Designing a minibinder against the ribonuclease VapC

The site on the bacterial ribonuclease VapC poses a problem of mixed chemistry. Its helices and loops set nonpolar side chains beside acidic and basic ones, so a binder has to cover oily surface without stranding charges away from water. Here the binder is a three-helix minibinder of 63 residues.

Target sequence: MIVVDTSVISYFLIPGPLHDAACAAARKDEWCAPILWRSEFRNVLSIYVRHQRLPIDEARGLMRLAENLLWGREFTVRSSTVLDCISRSHRSAYDCEFVALALDLGIPLVTTDDPVVDEFPNTAVHLRAYAG

Starting binder: MVFTEELERRLRRKMTKKEREILIDKIDEKYKEYLKLKEENGGNSSKTFRQYFATLFSLILSI

Computed backbone of the complex, before any changes:
């Protein structure tokens, strides 16, 4: 099992340049994420609905599909672990939630965020390197 | 109603490992079709984008 961030989920379900890497990551292992991923992915979908004319019923379907992909693998994250990650980095509290879950579960975080990989090199791996 | 309602009913339960593998294969196949259609339509267009989601949901429902 690996922790994925919202960018990895987005590249899997929505056309983009890292789609093949996201598919490879999905073939290698099952995905988990902090429950925050739902709020972030809803925000991604809102951009497509407003700016790319994604019909709202298609956005609903994508959200349901993503929820099913993460079925039984969505977690609340310890505030103490998140705050520890904040104290050691320049990443947002939101980025630190994904790192903190990976630390608490003892598994990798797969992300497309280079600063996260650079600041947490023992926990985070770039999606291209993981798929690779 | 539309493909989305049927997809929601289909996705009310946890996918099996085999269903997940088929889903990944179908999404990857549809992405490759999207790239071909995008090239044919002279780049990124809203028509090509909507075609991708419409065909993707049809394939998912066939699992």
């Amino acid at each position: 099992m690996i922790v994925v961030d919202t960018s990895v989920i987005s590249y899997f379900l929505i056309p983009g340049p890292l789609h093949d890497a996201a598919c490879a990551a999905a073939r290698k292992d099952e995905w988990c994420a902090p429950i925050l991923w739902r709020s972030e992915f809803r925000n991604v979908l809102s951009i497509y609905v407003r700016h790319q004319r994604l019909p709202i019923d298609e956005a609903r379907g994508l959200m349901r599909l993503a929820e099913n992909l993460l079925w039984g693998r969505e977690f609340t994250v310890r505030s103490s672990t998140v705050l520890d990650c904040i104290s050691r980095s320049h990443r947002s509290a939101y980025d630190c939630e994904f790192v903190a879950l990976a630390l608490d579960l003892g598994i990798p975080l797969v992300t497309t965020d280079d600063p996260v990989v650079d600041e947490f090199p023992n926990t985070a791996v770039h999606l291209r390197a993981y798929a690779g | 109603m539309v493909f989305t309602e049927e997809l929601e009913r289909r996705l009310r339960r946890k996918m099996t490992k085999k269903e997940r593998e088929i889903l990944i294969d179908k999404i990857d196949e549809k992405y490759k079709e999207y790239l071909k259609l995008k090239e044919e339509n002279g780049g990124n267009s809203s028509k090509t984008f909507r075609q991708y989601f419409a065909t993707l949901f049809s394939l998912i429902l066939s699992i």

Nobody has measured binding here, and every structure and outcome below is a computed prediction. Each variant is made from the best design so far, called the parent, and is compared with it. All swaps are in the binder, and target residues are always marked as such.

Problem 1. What do V2P, near the binder's N terminus, and M15L, in the loop after helix 1, do together?

Solution. The pair is predicted to be helpful. Met15 lies against target Asn68 and Leu69, with a backbone hydrogen bond to the former, whereas the shorter Leu15 keeps only the packing on target Asn68. Position 2 gives up a marginal touch on target Asp57. Elsewhere, binder Leu7, Ile27 and Asp28 gain contacts with target Arg60, Leu65 and His19, respectively. The binder may simply sit better, though neither swap can be credited alone. Both carry forward.

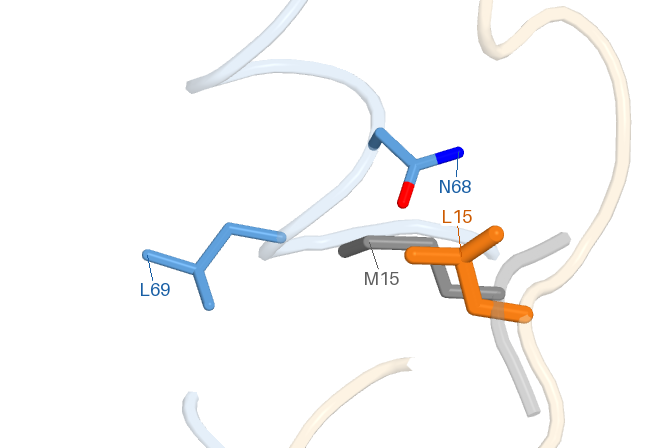
M15L beside target Asn68 and Leu69, with the old side chain in gray, the new one in orange and target residues in blue. Each close-up shows one of several predicted models, with close polar atoms joined by dashes; a bond that most other predictions lack is treated as absent in the text.

Problem 2. How does the new parent respond to R20F in helix 2 with A54V in helix 3?

Solution. This variant is predicted to be very harmful, and the parent stays. Arg20 hydrogen-bonds to the backbone of target Ala26 and Asp29. Phe20 has no side-chain donor and rests on target Leu69 instead. Val54 also loses the backbone hydrogen bond between Ala54 and target Glu58. The lost polar bonds are a likely cause, but either swap could be responsible.

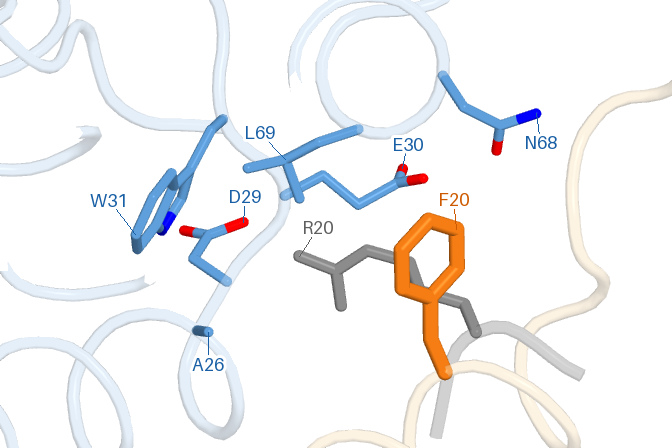
R20F with target Ala26, Asp29, Glu30 and Leu69.

Problem 3. What follows from Y31S in helix 2 and I60V in helix 3?

Solution. Together they are predicted to be strongly harmful and are dropped. Tyr31 covers target Pro15 and His19 and hydrogen-bonds to the backbone of target Gly16. Ser31 still touches the first two, but bonds to target His19 instead. Ile60 fits against target Gly61 and Leu65, while Val60 only grazes the leucine. Both side chains shrink, which probably leaves the interface less well filled.

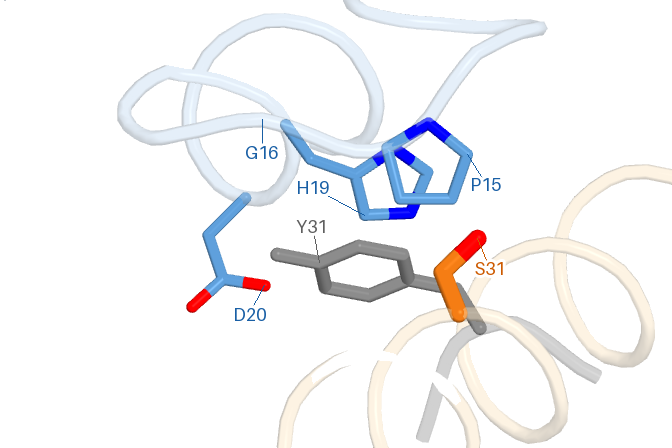
Y31S with target Pro15, Gly16, His19 and Asp20.

Problem 4. What is the effect of R13I, in the loop after helix 1?

Solution. This single swap is predicted to be very harmful, so Arg13 stays. Its backbone hydrogen bond with target Asn68 dwindles to a faint contact, and binder Leu7 and Leu11 lose their packing on target Arg60 and Leu65. A side chain can influence a backbone bond by changing local shape, and the beta-branched isoleucine may do that here.

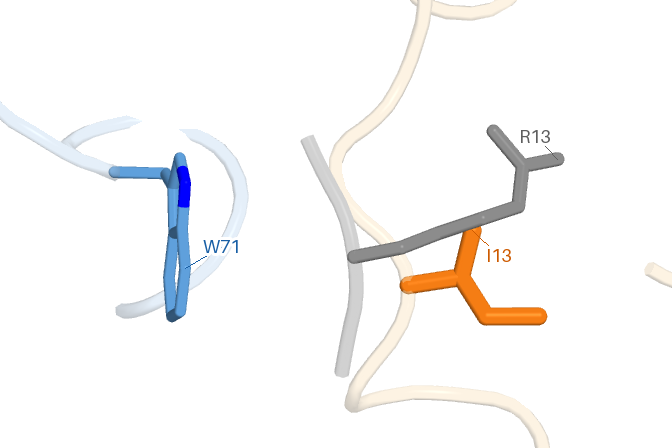
R13I near target Trp71.

Problem 5. How does F49L in helix 3 fare?

Solution. F49L is predicted to be helpful and joins the parent. Leu49 touches target Pro15 and Tyr48 just as Phe49 does, while binder Phe53 loses contact with that proline. A smaller nonpolar side chain seems sufficient for this patch, but the contacts do not explain the gain.

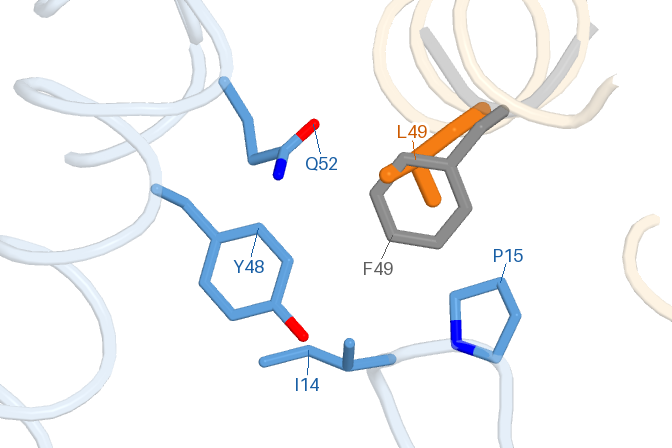
F49L with target Ile14, Pro15, Tyr48 and Gln52.

Problem 6. What about T48A, one position earlier in the same helix?

Solution. The swap is predicted to be helpful and is kept. Neither Thr48 nor Ala48 makes lasting contact with the target, so the interface offers no explanation. Alanine generally favors helices more than threonine does, and it may steady helix 3.

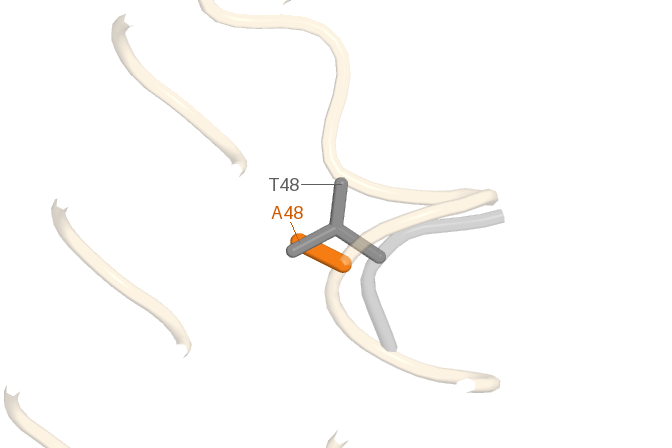
T48A, with no target residue near enough to draw.

Problem 7. What happens when the loop swap R13W accompanies Y31T in helix 2?

Solution. The combination is predicted to be severely harmful, leaving the parent unchanged. Trp13, like Ile13, loses the backbone hydrogen bond with target Asn68. Tryptophan is not beta-branched, so the shared trouble may be a bulky hydrophobic residue replacing arginine. Thr31, like Ser31, trades the bond to target Gly16 for one to target His19, suggesting that a hydroxyl on a short side chain lacks tyrosine's reach. The share of each swap is unknown.

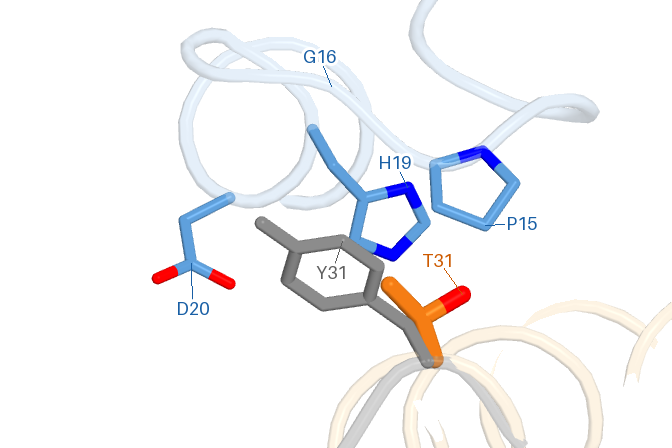
Y31T with target Pro15, Gly16, His19 and Asp20.

Problem 8. E8D in helix 1 and I24V in helix 2 each remove one carbon. What is the result?

Solution. They are predicted to be helpful, and this variant becomes the parent. Glu8 has a backbone hydrogen bond with target Arg64, whereas Asp8 forms a salt bridge with it. Val24 keeps the contacts of Ile24 with target Phe12, Ala26 and Arg27 and adds target Cys23. Binder Phe3 takes over from Leu7 on target Arg60 and Gly61 and gains a backbone hydrogen bond with target Asp57. The shorter side chains may allow a closer fit, though their effects are not separated.

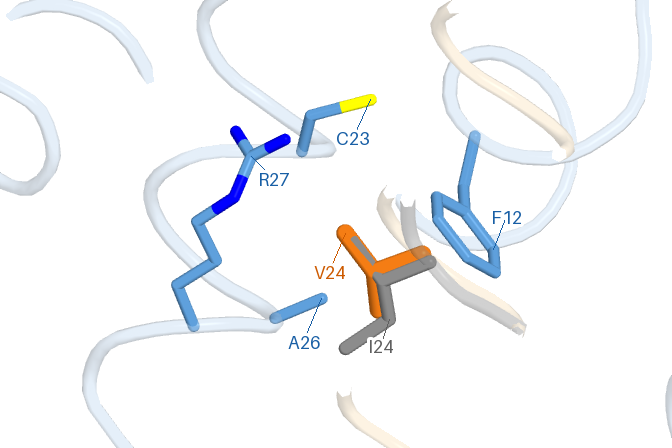
I24V with target Phe12, Cys23, Ala26 and Arg27.

Problem 9. How do D8G in helix 1 and R12K in the following loop affect the design?

Solution. These swaps are predicted to be harmful and are set aside. Gly8 has no carboxylate to pair with target Arg64, and binder Phe3 loses its hold on target Asp57 and Arg60. Lys12 stays on target Trp71, adds a backbone hydrogen bond there and escapes the like charge of target Arg64, but that apparently does not compensate.

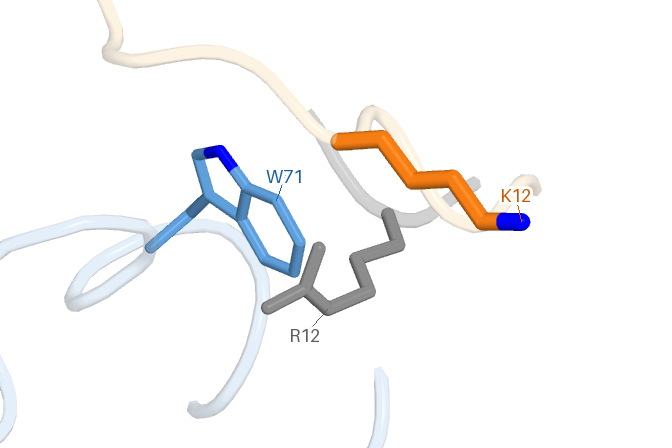
R12K near target Trp71, with the old binder overlaid on the new pose.

Problem 10. What does D8Y do alone?

Solution. It is predicted to be harmful, so Asp8 remains. The large, neutral Tyr8 hardly meets target Arg64, and binder Phe3 loses contacts with target Asp57, Arg60 and Gly61. Together with the glycine variant, this suggests that the salt bridge helps position the binder's N-terminal end.

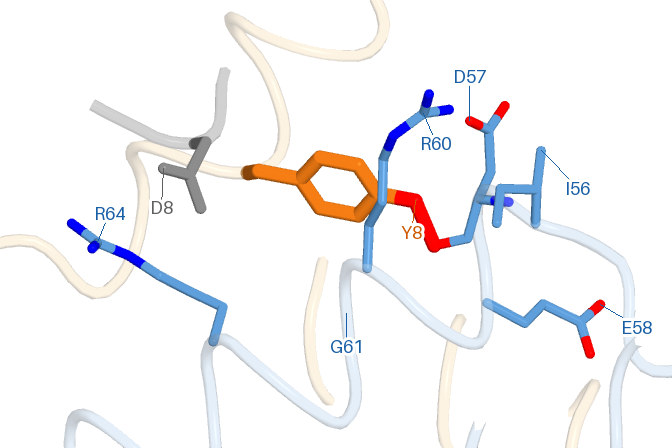
D8Y with target Asp57, Arg60, Gly61 and Arg64.

Problem 11. Within helix 2, what comes of combining V24I with D28T?

Solution. The outcome is predicted to be harmful, and neither swap is kept. Ile24 gives up the contact with target Cys23. Thr28 loses that cysteine too, and replaces the salt bridge from Asp28 to target Arg27 with a hydrogen bond. Binder Phe3 again sheds contacts. These losses seem to outweigh removing a negative charge near target Asp20, though neither swap is tested alone.

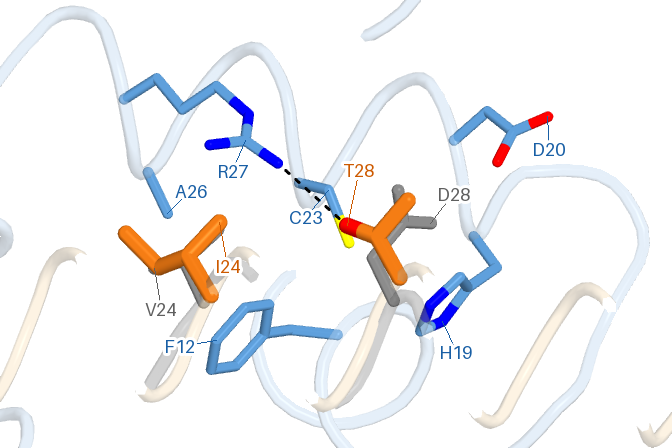
V24I and D28T with target Phe12, Asp20, Cys23 and Arg27.

Problem 12. How does I27E in helix 2 compare with the parent?

Solution. I27E is predicted to be harmful and is discarded. Both side chains lie against target Phe12, but burying a carboxylate beside a nonpolar ring probably costs hydration with little in return. Binder Asp28 also leaves target Cys23, and binder Arg12 stops packing against target Arg64 and Trp71.

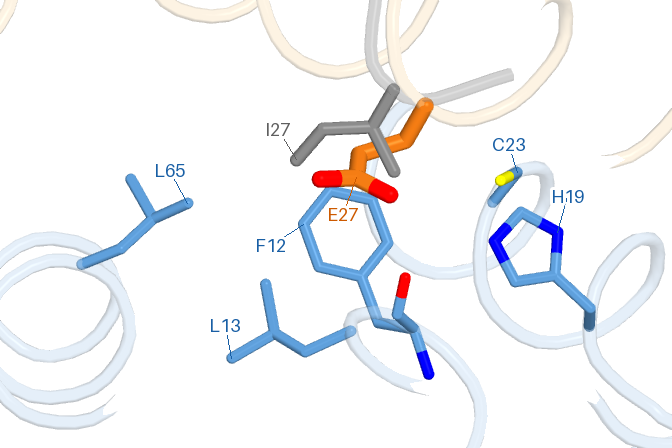
I27E with target Phe12, Leu13, His19, Cys23 and Leu65.

Problem 13. What is the consequence of L11N in helix 1?

Solution. Asparagine here is predicted to be harmful, and the parent stands. Leu11 leans on target Arg64 and shares a backbone hydrogen bond with target Asn68, while Asn11 holds no stable contact. The backbone bonds from binder Phe3 and Arg13 to target Asp57 and Asn68 disappear too. Leucine plausibly suits the nonpolar stretch of the target arginine and helps seat the neighboring loops.

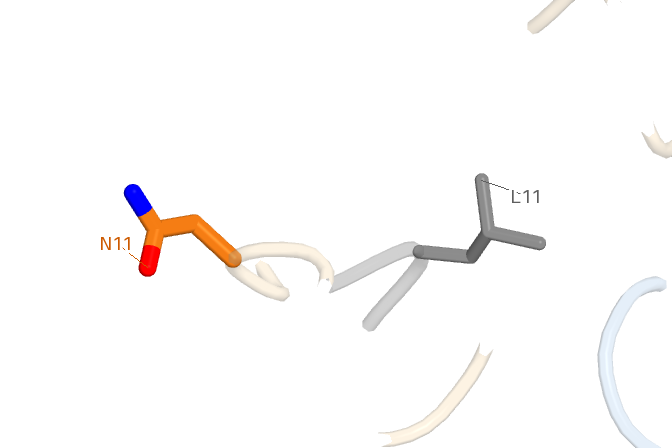
L11N, with the old binder overlaid on the new pose and no target residue near enough to draw.

Problem 14. What do two loop swaps, F3Q and K14R, produce?

Solution. This pair is predicted to be harmful and is not adopted. Phe3 spreads across target Asp57, Arg60, Gly61 and Arg64, and Gln3 keeps none of those contacts. Arg14 exchanges the packing of Lys14 on target Trp71 for a salt bridge with target Glu30, but sits near the like-charged target Arg73. Either position could contribute.

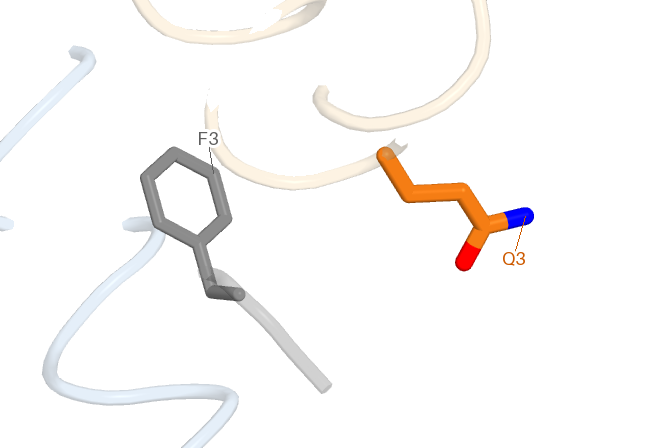
F3Q, with the old binder superimposed on the new pose and no target residue within drawing range.

Problem 15. How does the design take F57N in helix 3?

Solution. The change is predicted to be very harmful, so Phe57 is retained. Its ring lies over target Asp57, Glu58 and Gly61, which binder Asn57 only skims. Glycine leaves an open patch on a helix, and a broad ring probably covers it much better than a small amide can.

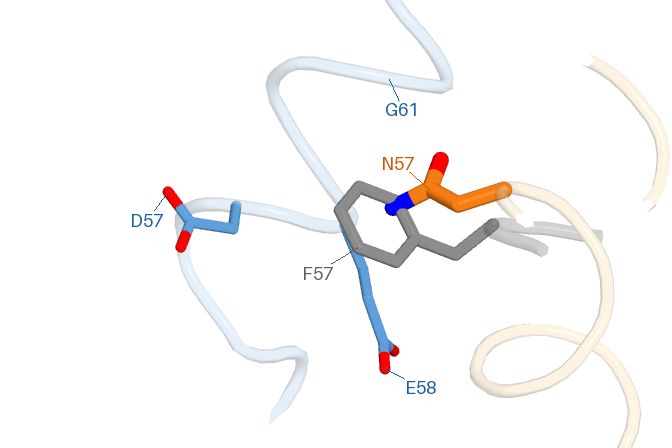
F57N with target Asp57, Glu58 and Gly61.

Problem 16. What does F3R do in the N-terminal loop?

Solution. F3R is predicted to be harmful, and the parent is kept. Arg3 could in principle pair with target Asp57, yet like Gln3 it finds no steady partner. Binder Arg12 and Lys14 also lose packing on target Arg64 and Trp71, respectively. This lone swap supports the inference that the phenyl ring matters in its own right.

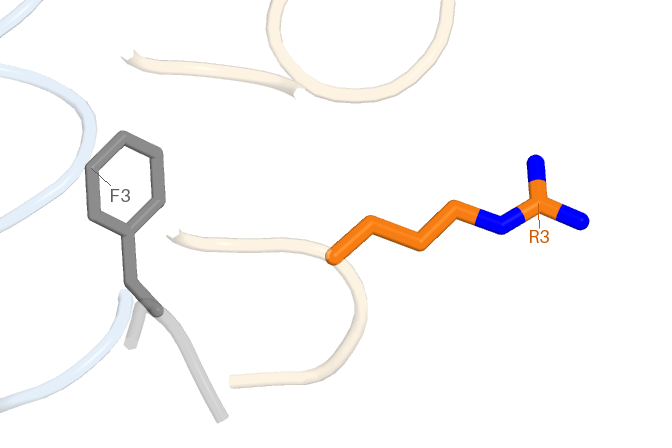
F3R, with the old binder overlaid on the new pose and no target residue close enough to show.

The best design is the variant from Problem 8, carrying V2P, E8D, M15L, I24V, T48A and F49L. It is predicted to be far better than the start, and its interface is modelled with confidence.

Final binder: MPFTEELDRRLRRKLTKKEREILVDKIDEKYKEYLKLKEENGGNSSKALRQYFATLFSLILSI

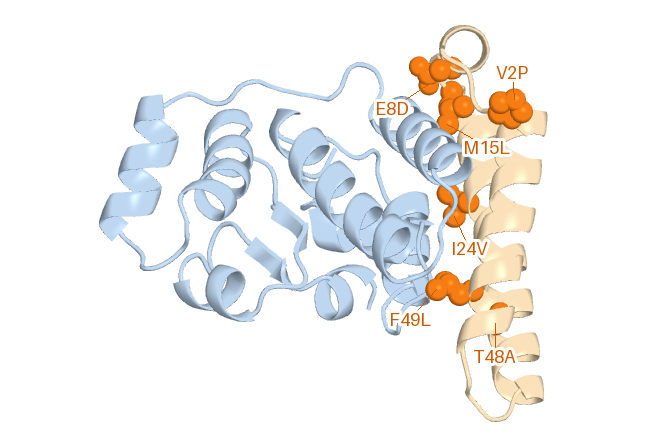
The whole final complex, with the target in pale blue, the binder in pale orange and side chains that differ from the start as orange spheres.

Against this target, the predictions favor nonpolar cover supported by well-placed polar bonds. Single swaps support Phe3 and Phe57 around target Gly61, Leu11 and the acidic Asp8 at target Arg64, Ile27 on target Phe12, and Arg13 in the loop that bonds to target Asn68. They also favor Leu49 beside target Pro15 and Tyr48, and Ala48 away from the interface.

Paired swaps give less certain support to Arg20 and Tyr31 as long hydrogen-bond donors to the target backbone, Asp28 opposite target Arg27, a compact Val24 by target Cys23, and Ile60 on target Leu65. The predictions argue against polar or charged replacements at binder positions 3, 11, 27 and 57, bulky hydrophobic residues at 13, removal of the acid at 8 and, more tentatively, short side chains at 31.